The target is a tail assembly chaperone from Streptomycetaceae.

Target sequence: MTTLDFANLKAEAERKHAGKGMPFIAKSGKKVRLRRIEALPGGDLKTVLALLDLVQSEKVSNEKRIDAMSALLVAVASDKKAMRESVDALPLEQAMVVVERWMEGAAPGEASA

Starting binder: MSEAAREALARLRREVEAEADRLAEEGDPDELNVVEALLVVAAEKAFAPIAEEFADDDAVFEELDRIKRAGVDELDRLLREKYRRLHN

Modelled complex:
């Protein structure tokens, strides 16, 4: 086993997760990738896991759970500005569809379309 | 970036800092990630009118992200100090 090198580990992670995640066409027309949990850097991972806990919590208002869903989508997005613009423009039901699809993960055969 | 955008962002930064202080005081340091998520939610909600008003200014969006990260970092520091006090 060679000495661990941050640059090599990062490059390996990028290769492993290349093309993965849920594709999304933002309001601007830009292609955004909603990254899978396992592809997130550690700092982002903690935030995303905490937002998921908030989304599922019975102790917060529905308004806070909805706000957590919007924050979650921004947190996992490859382009946060494009994602924020999109979630600000989406009604609740459509934002929930995006979250549900992201949580299911992209099916390999269907994601190729 | 316009003077109006800078003023709005300065006000927002103070709001996020105040919310981070409140969450640090009131929050359970054993639930650090959840308390930090509450700050992220509050910040994103407060960002919405600014993001709408200054939608064409990329610098505003970059500053919104910096404000959020700085708030979370400060809250994380305060909660870890609180945790150490409670458990030592």

Every verdict on binding here comes from a predicted interface, so structures and outcomes alike are computed, not measured.

Q: Ala37, in the binder's second helix, rests against the target's Ala50 and Leu51. What does Ala37→Ile do?

A: The mutant ranks worse than the starting design, which remains the current lead. No reliable bound arrangement is predicted. Isoleucine suits a nonpolar patch chemically, but its branched side chain may not fit where the helices run close together.

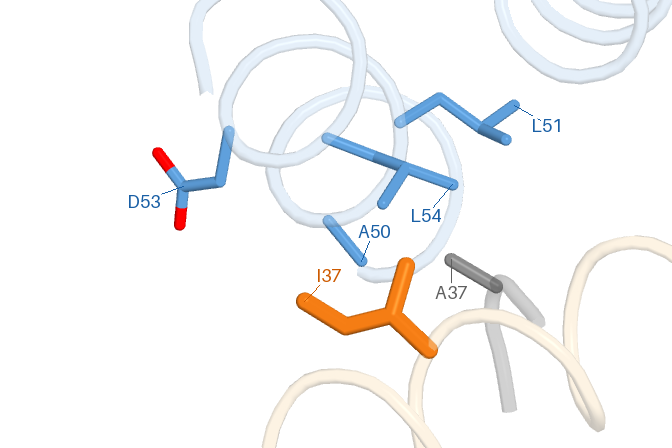
Ala37→Ile beside target Ala50, Leu51 and Leu54, with the old side chain gray, the new one orange and target residues blue. These views use one predicted model apiece and draw its polar contacts as dashes; the text follows the consensus of the predictions, so the two can differ.

Q: Along that helix, binder Asn33 touches target Lys46, Ala37 meets target Ala50 and Leu51, and Leu38 lies against target Leu54. How do Asn33→Gln, Ala37→Arg and Leu38→Asn fare together?

A: They rank worse, and the binder cannot be placed with confidence. A long, charged arginine on a nonpolar patch is a plausible cause, though this mutant cannot separate the three mutations.

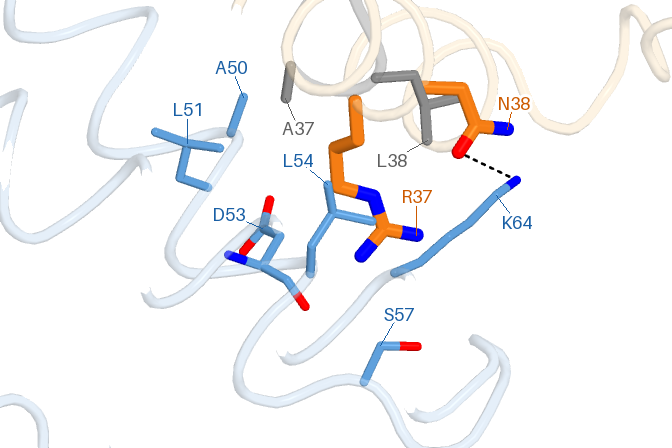
Ala37→Arg and Leu38→Asn, with target Ala50, Leu51, Leu54 and Lys64.

Q: Farther along the second helix, Ala48 just grazes the target's Asp88. What comes of Ala48→Thr?

A: The ranking hardly moves, so alanine stays. Threonine packs against target Asp88 and hydrogen-bonds to it, but binder Glu52 now sits near the same negative charge. Attraction and repulsion may cancel.

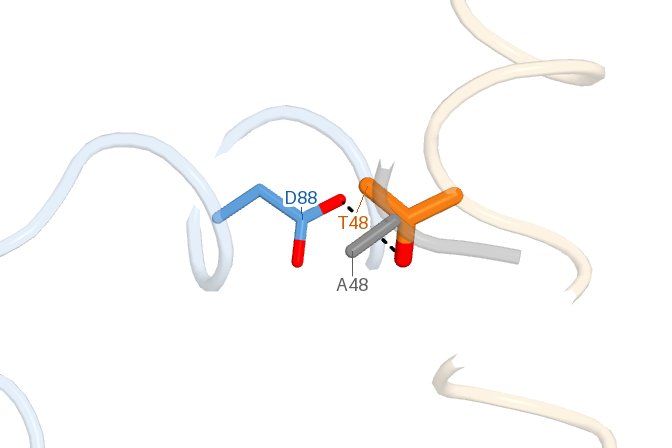
Ala48→Thr next to target Asp88.

Q: Phe61, in the binder's third helix, leans on target Lys81. What happens with Phe61→Trp?

A: The mutant ranks level with the current lead and is set aside. Tryptophan leans on the same lysine, so either ring seems to serve. Binder Asp56, Arg69 and Asp76 gain salt bridges to target Lys81, Asp44 and Lys46, respectively, and binder Lys68 is no longer close to the like charge of target Arg84. The contacts do not explain why this brings no benefit.

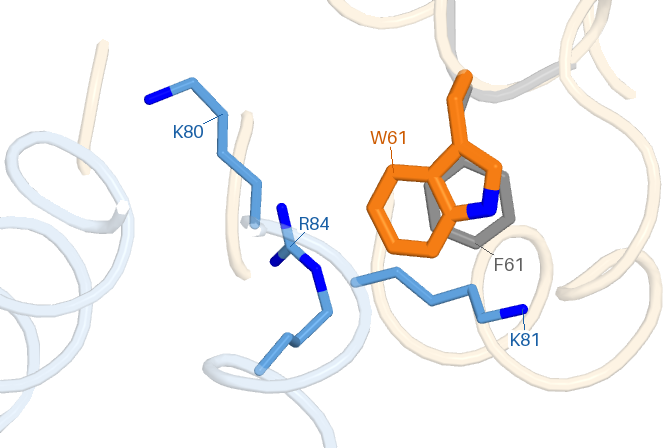
Phe61→Trp near target Lys80, Lys81 and Arg84, with the old binder laid onto the new pose.

Q: Also in the third helix, Asp58 forms a salt bridge with target Lys81. Where does Asp58→Pro land?

A: About even, and the current lead stands. Proline makes no lasting contact with the target, while a salt bridge appears between binder Glu31 and target Lys59, perhaps compensating. Proline is also often tolerated near the start of a helix, as here.

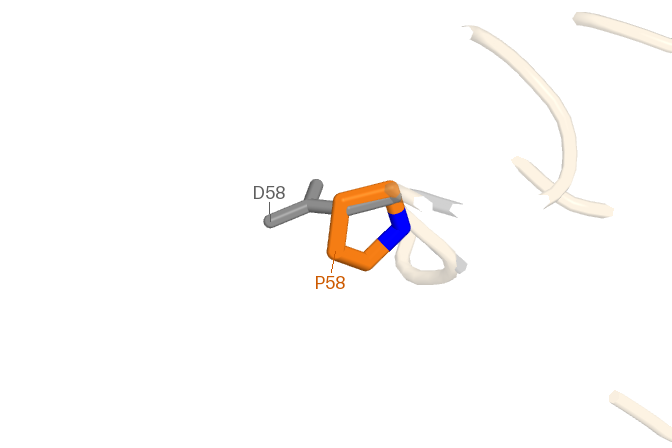
Asp58→Pro, with the old binder laid onto the new pose and no target residue near enough to draw.

Q: Leu32 in the second helix brushes target Lys46, while Leu64 and Arg69 in the third have no consistent target partner. What about Leu32→Pro, Leu64→Phe and Arg69→His?

A: This mutant ranks better and becomes the current lead, carrying all three forward. Pro32 and His69 hold no steady contact, and Phe64 only skims target Arg84, but binder Phe47 now packs against that arginine. The benefit may come indirectly through repacking, and no single mutation can be credited.

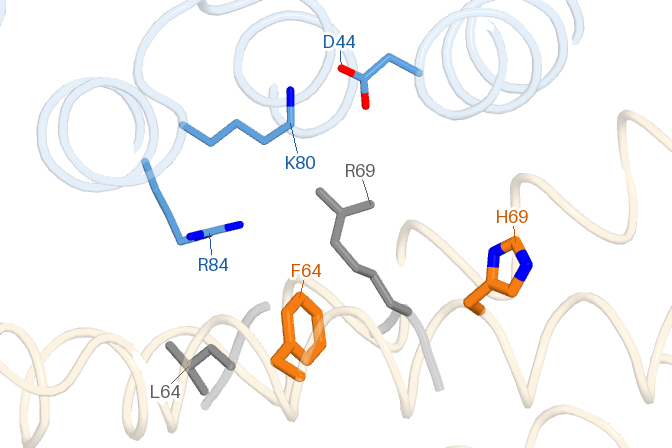
Leu64→Phe and Arg69→His, with target Asp44, Lys80 and Arg84.

Q: With the second helix's Phe47 lying against target Arg84, what follows from Phe47→Ala?

A: A worse ranking, so phenylalanine stays. Alanine loses the contact, which suggests that the broad ring is a useful surface for arginine's long side chain and flat charged tip.

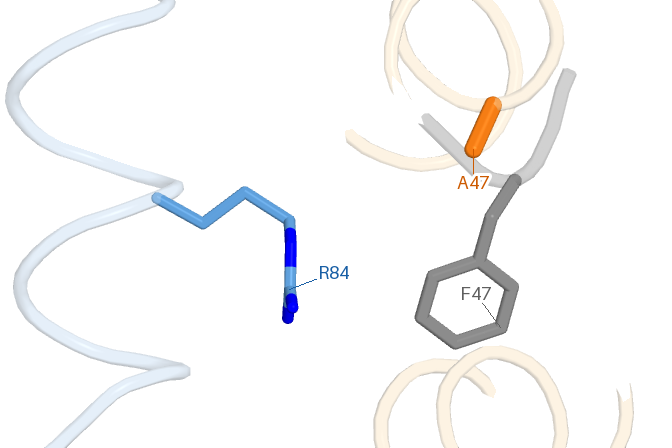
Phe47→Ala beside target Arg84.

Q: Glu31, in a binder loop, is salt-bridged to target Lys59. Ala37 now touches target Ala50, Leu51 and Leu54, and Phe61 still meets target Lys81. How do Glu31→Met, Ala37→Val and Phe61→Val turn out?

A: They rank far worse, with no dependable model of the complex. A lost charge pair, crowding at position 37 and a missing ring could each contribute.

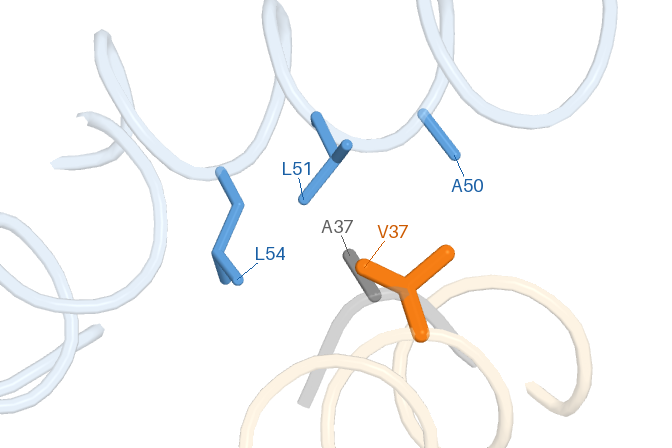
Ala37→Val facing target Ala50, Leu51 and Leu54.

Q: Val34, in the second helix, sits against target Asp53. What does Val34→Arg bring?

A: The rank is essentially unchanged, and valine is retained. Although opposite in charge, arginine forms no salt bridge with that aspartate and only brushes target Leu54, Ser57 and Val60. The position may be open enough to let a long side chain escape.

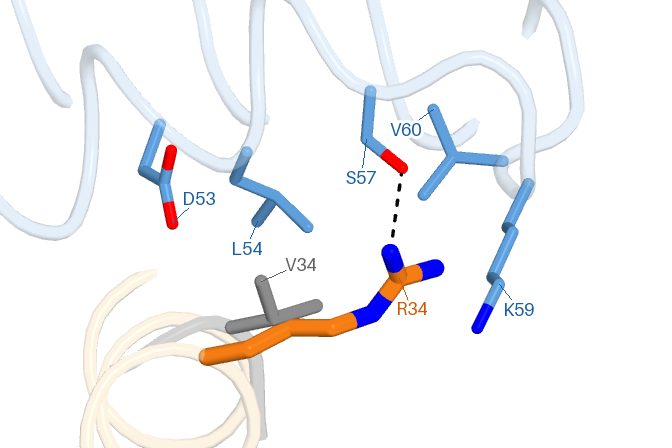
Val34→Arg among target Asp53, Leu54, Ser57 and Val60.

Q: The binder's loop residue Glu31 both packs against target Lys59 and pairs with its charge. How does Glu31→Trp compare?

A: It ranks far worse than the current lead, and its placement on the target is uncertain. Tryptophan is bulky and neutral, so the likely loss is a salt bridge that helps locate this end of the binder.

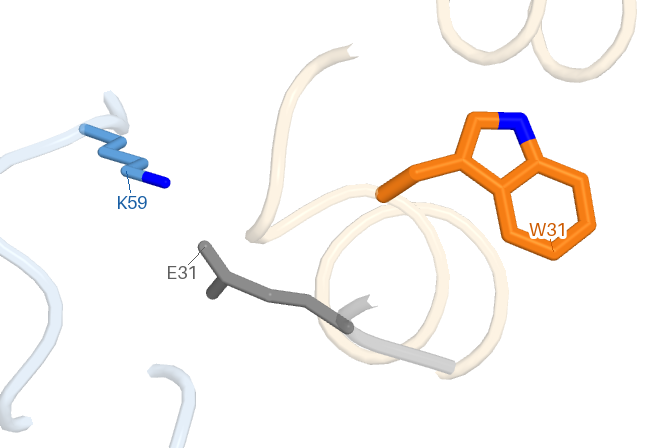
Glu31→Trp by target Lys59, with the mutant laid onto the earlier design's pose.

Q: Glu44, in the second helix, makes a salt bridge to target Arg84. What is the effect of Glu44→Trp?

A: The result is a far worse rank and no trustworthy bound structure. The mutation removes a negative partner for the arginine, and the large ring may also crowd the target's surface.

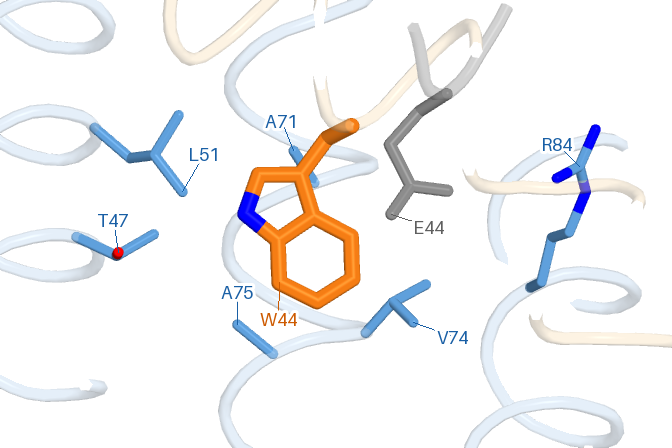
Glu44→Trp with target Thr47, Leu51, Ala71, Val74 and Arg84.

Q: Binder Leu38 lies against target Leu54 and Lys64. What happens when Leu38→Asn is made alone?

A: It roughly ties with the current lead and is not kept. Asparagine gives up the packing but hydrogen-bonds to target Lys64, apparently a fair exchange. This hints that the earlier triple mutant containing it suffered from its other mutations, although the background differed.

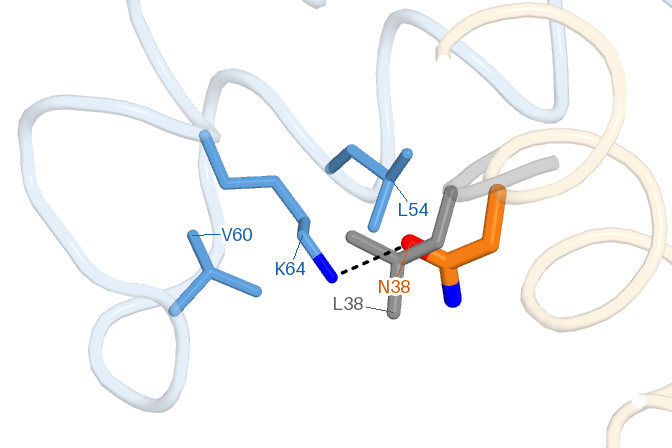
Leu38→Asn near target Leu54, Val60 and Lys64.

Q: And Ala37→Arg alone, where the binder's methyl group meets target Ala50, Leu51 and Leu54?

A: This ranks far worse, and the prediction settles on no convincing complex. As with isoleucine, size is the probable trouble, now compounded by a charge facing nonpolar side chains.

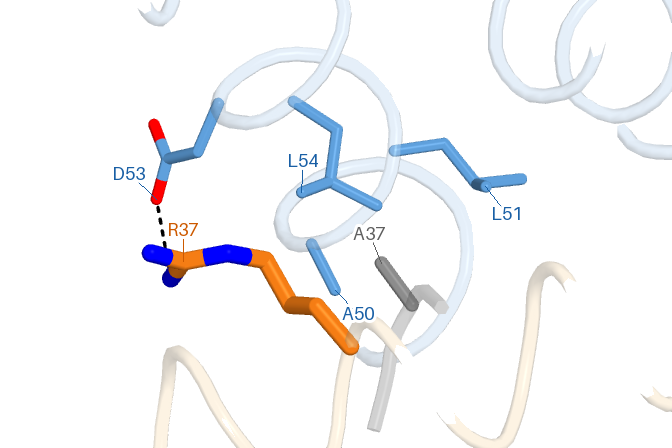
Ala37→Arg against target Ala50, Leu51, Asp53 and Leu54.

Q: In the second helix, Glu44 pairs with target Arg84, and Lys45 with target Glu63 and Asp67. The binder's loop residue Asp56 grazes target Lys81. What do Glu44→His, Lys45→Leu and Asp56→Asn do together?

A: The mutant ranks far worse and has no reliable docked position. Stripping charges that complement the target is the likely reason, though each mutation's share is unknown.

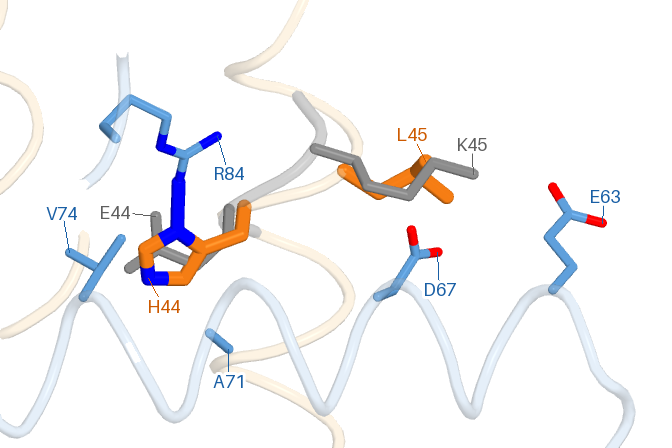
Glu44→His and Lys45→Leu, with target Glu63, Asp67 and Arg84.

Q: Asp65, in the third helix, paired with target Arg84 in the starting design but has no stable target contact in the current lead. What comes of Asp65→Glu?

A: It ranks far better and takes over as the current lead. Glutamate forms a salt bridge with target Arg84 and packs against target Lys80, although it also approaches the like charge of target Asp44. Binder His69 and Val72 gain contacts with target Gly43 and Lys46, respectively, while binder Lys45 stops packing against target Asp67. One extra methylene probably gives the same charge the reach it needs, helping the third helix settle onto the target.

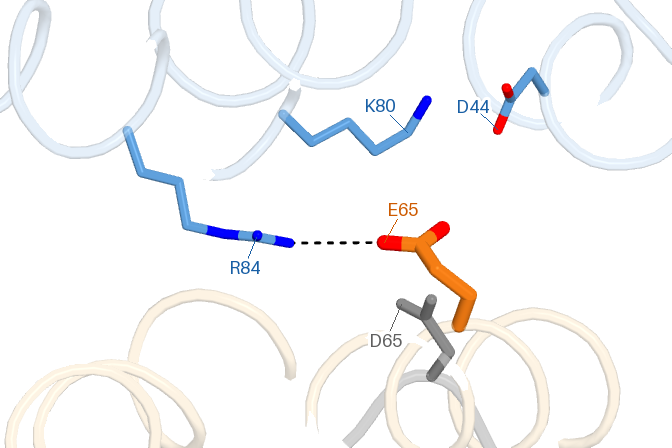
Asp65→Glu among target Asp44, Lys80 and Arg84.

Q: Binder Ala37 contacts target Ala50, Leu51 and Leu54, Glu44 pairs with target Arg84, and Phe61 rests on target Lys81. Where do Ala37→Ile, Glu44→Lys and Phe61→Pro leave the design?

A: Ranked far worse, without a credible bound arrangement. There are three suspects: bulk at a tight spot, a positive charge facing arginine, and a proline that removes a ring and may distort the third helix.

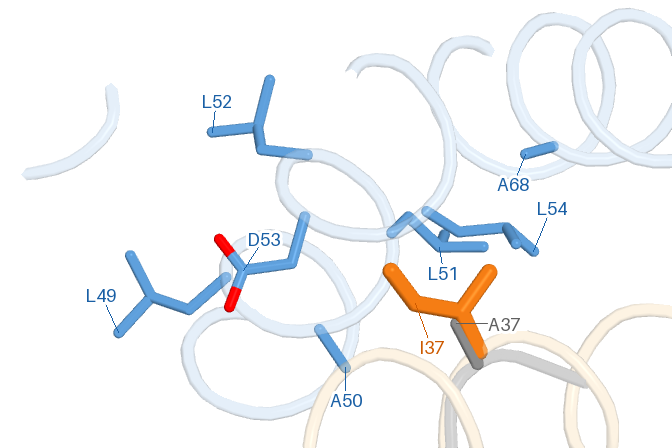
Ala37→Ile near target Ala50, Leu51 and Leu54, with the mutant laid onto the earlier design's pose.

Q: In the current lead, the second helix's Asn33 touches target Ala50 and Asp53 and hydrogen-bonds to the latter. How does Asn33→Tyr fare?

A: Tyrosine ranks far worse, so asparagine stays. The ring touches both target residues, but the hydrogen bond is gone. Contact alone seems insufficient here, and the short amide probably places a donor just where the aspartate can accept it.

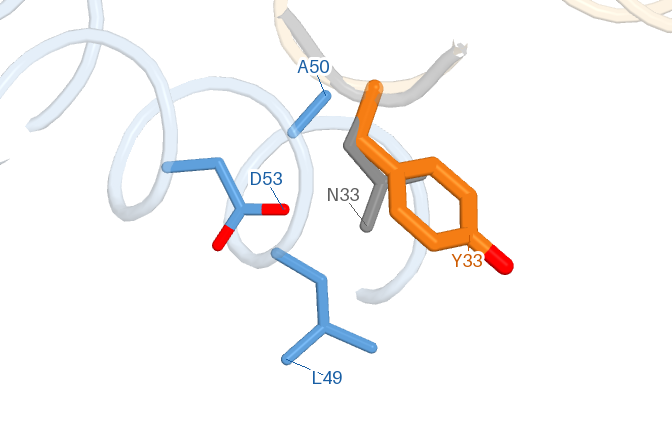
Asn33→Tyr beside target Leu49, Ala50 and Asp53.

Q: Binder Ala37 still presses against target Ala50, Leu51 and Leu54. What does Ala37→Gly do?

A: The mutant ranks better and becomes the current lead. Glycine only lightly touches those three residues. Elsewhere, binder Val34 gains packing with target Ser57, Lys45 regains it with target Asp67, and Asp58 pairs with target Lys81, while binder Phe64 loses its packing against target Arg84. Glycine usually costs a helix some stability, but removing the methyl may let the surrounding surfaces fit more closely. That agrees with the worse ranking of every mutant carrying a larger residue here.

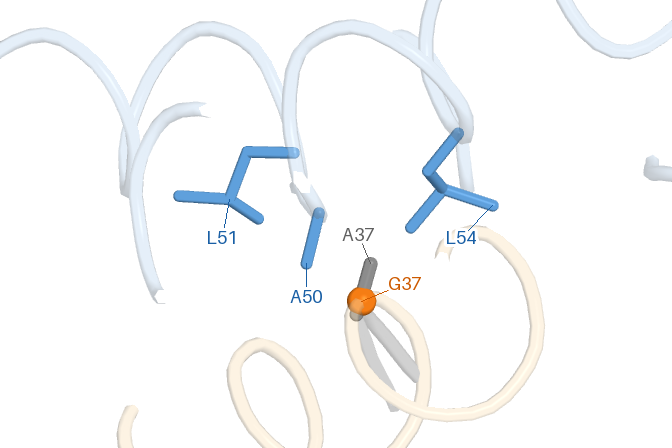
Ala37→Gly opposite target Ala50, Leu51 and Leu54.

That mutant is the best design overall. It carries Leu32→Pro, Ala37→Gly, Leu64→Phe, Asp65→Glu and Arg69→His, ranks far better than the start, and has a confidently predicted interface.

Final binder: MSEAAREALARLRREVEAEADRLAEEGDPDEPNVVEGLLVVAAEKAFAPIAEEFADDDAVFEEFERIKHAGVDELDRLLREKYRRLHN

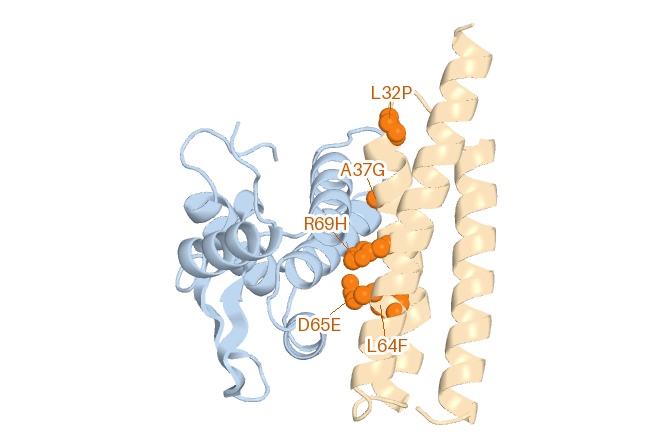
The whole final complex, with the target pale blue, the binder pale orange and side chains that differ from the start shown as orange spheres.

So what does this target want from a binder? The predictions favor a helix lying close against the target's Ala50, Leu51 and Leu54, with a tiny residue at binder position 37: glycine first, then alanine. Around it, binder Val40 packs against target Thr47 and Leu51, and Val41 against target Asp67 and Ala68, though neither was mutated. At position 33, asparagine, which hydrogen-bonds to target Asp53, is strongly preferred to tyrosine.

Beyond that patch, the predictions favor complementary charges with enough reach. Target Arg84 is a hub, met by glutamates at binder positions 44 and 65 and an aromatic ring at 47. Binder Glu31 pairs with target Lys59, and binder Lys45 with target Glu63 and Asp67, although Lys45 was never changed alone. Binder positions 34, 38, 48, 58 and 61 each tolerate the one substitution tried there in isolation, and new hydrogen bonds or salt bridges do not by themselves ensure better predicted binding. The changes to avoid, by these predictions, are added bulk at 37, loss of the ring at 47, and large aromatics in place of the polar partners at 31, 33 and 44.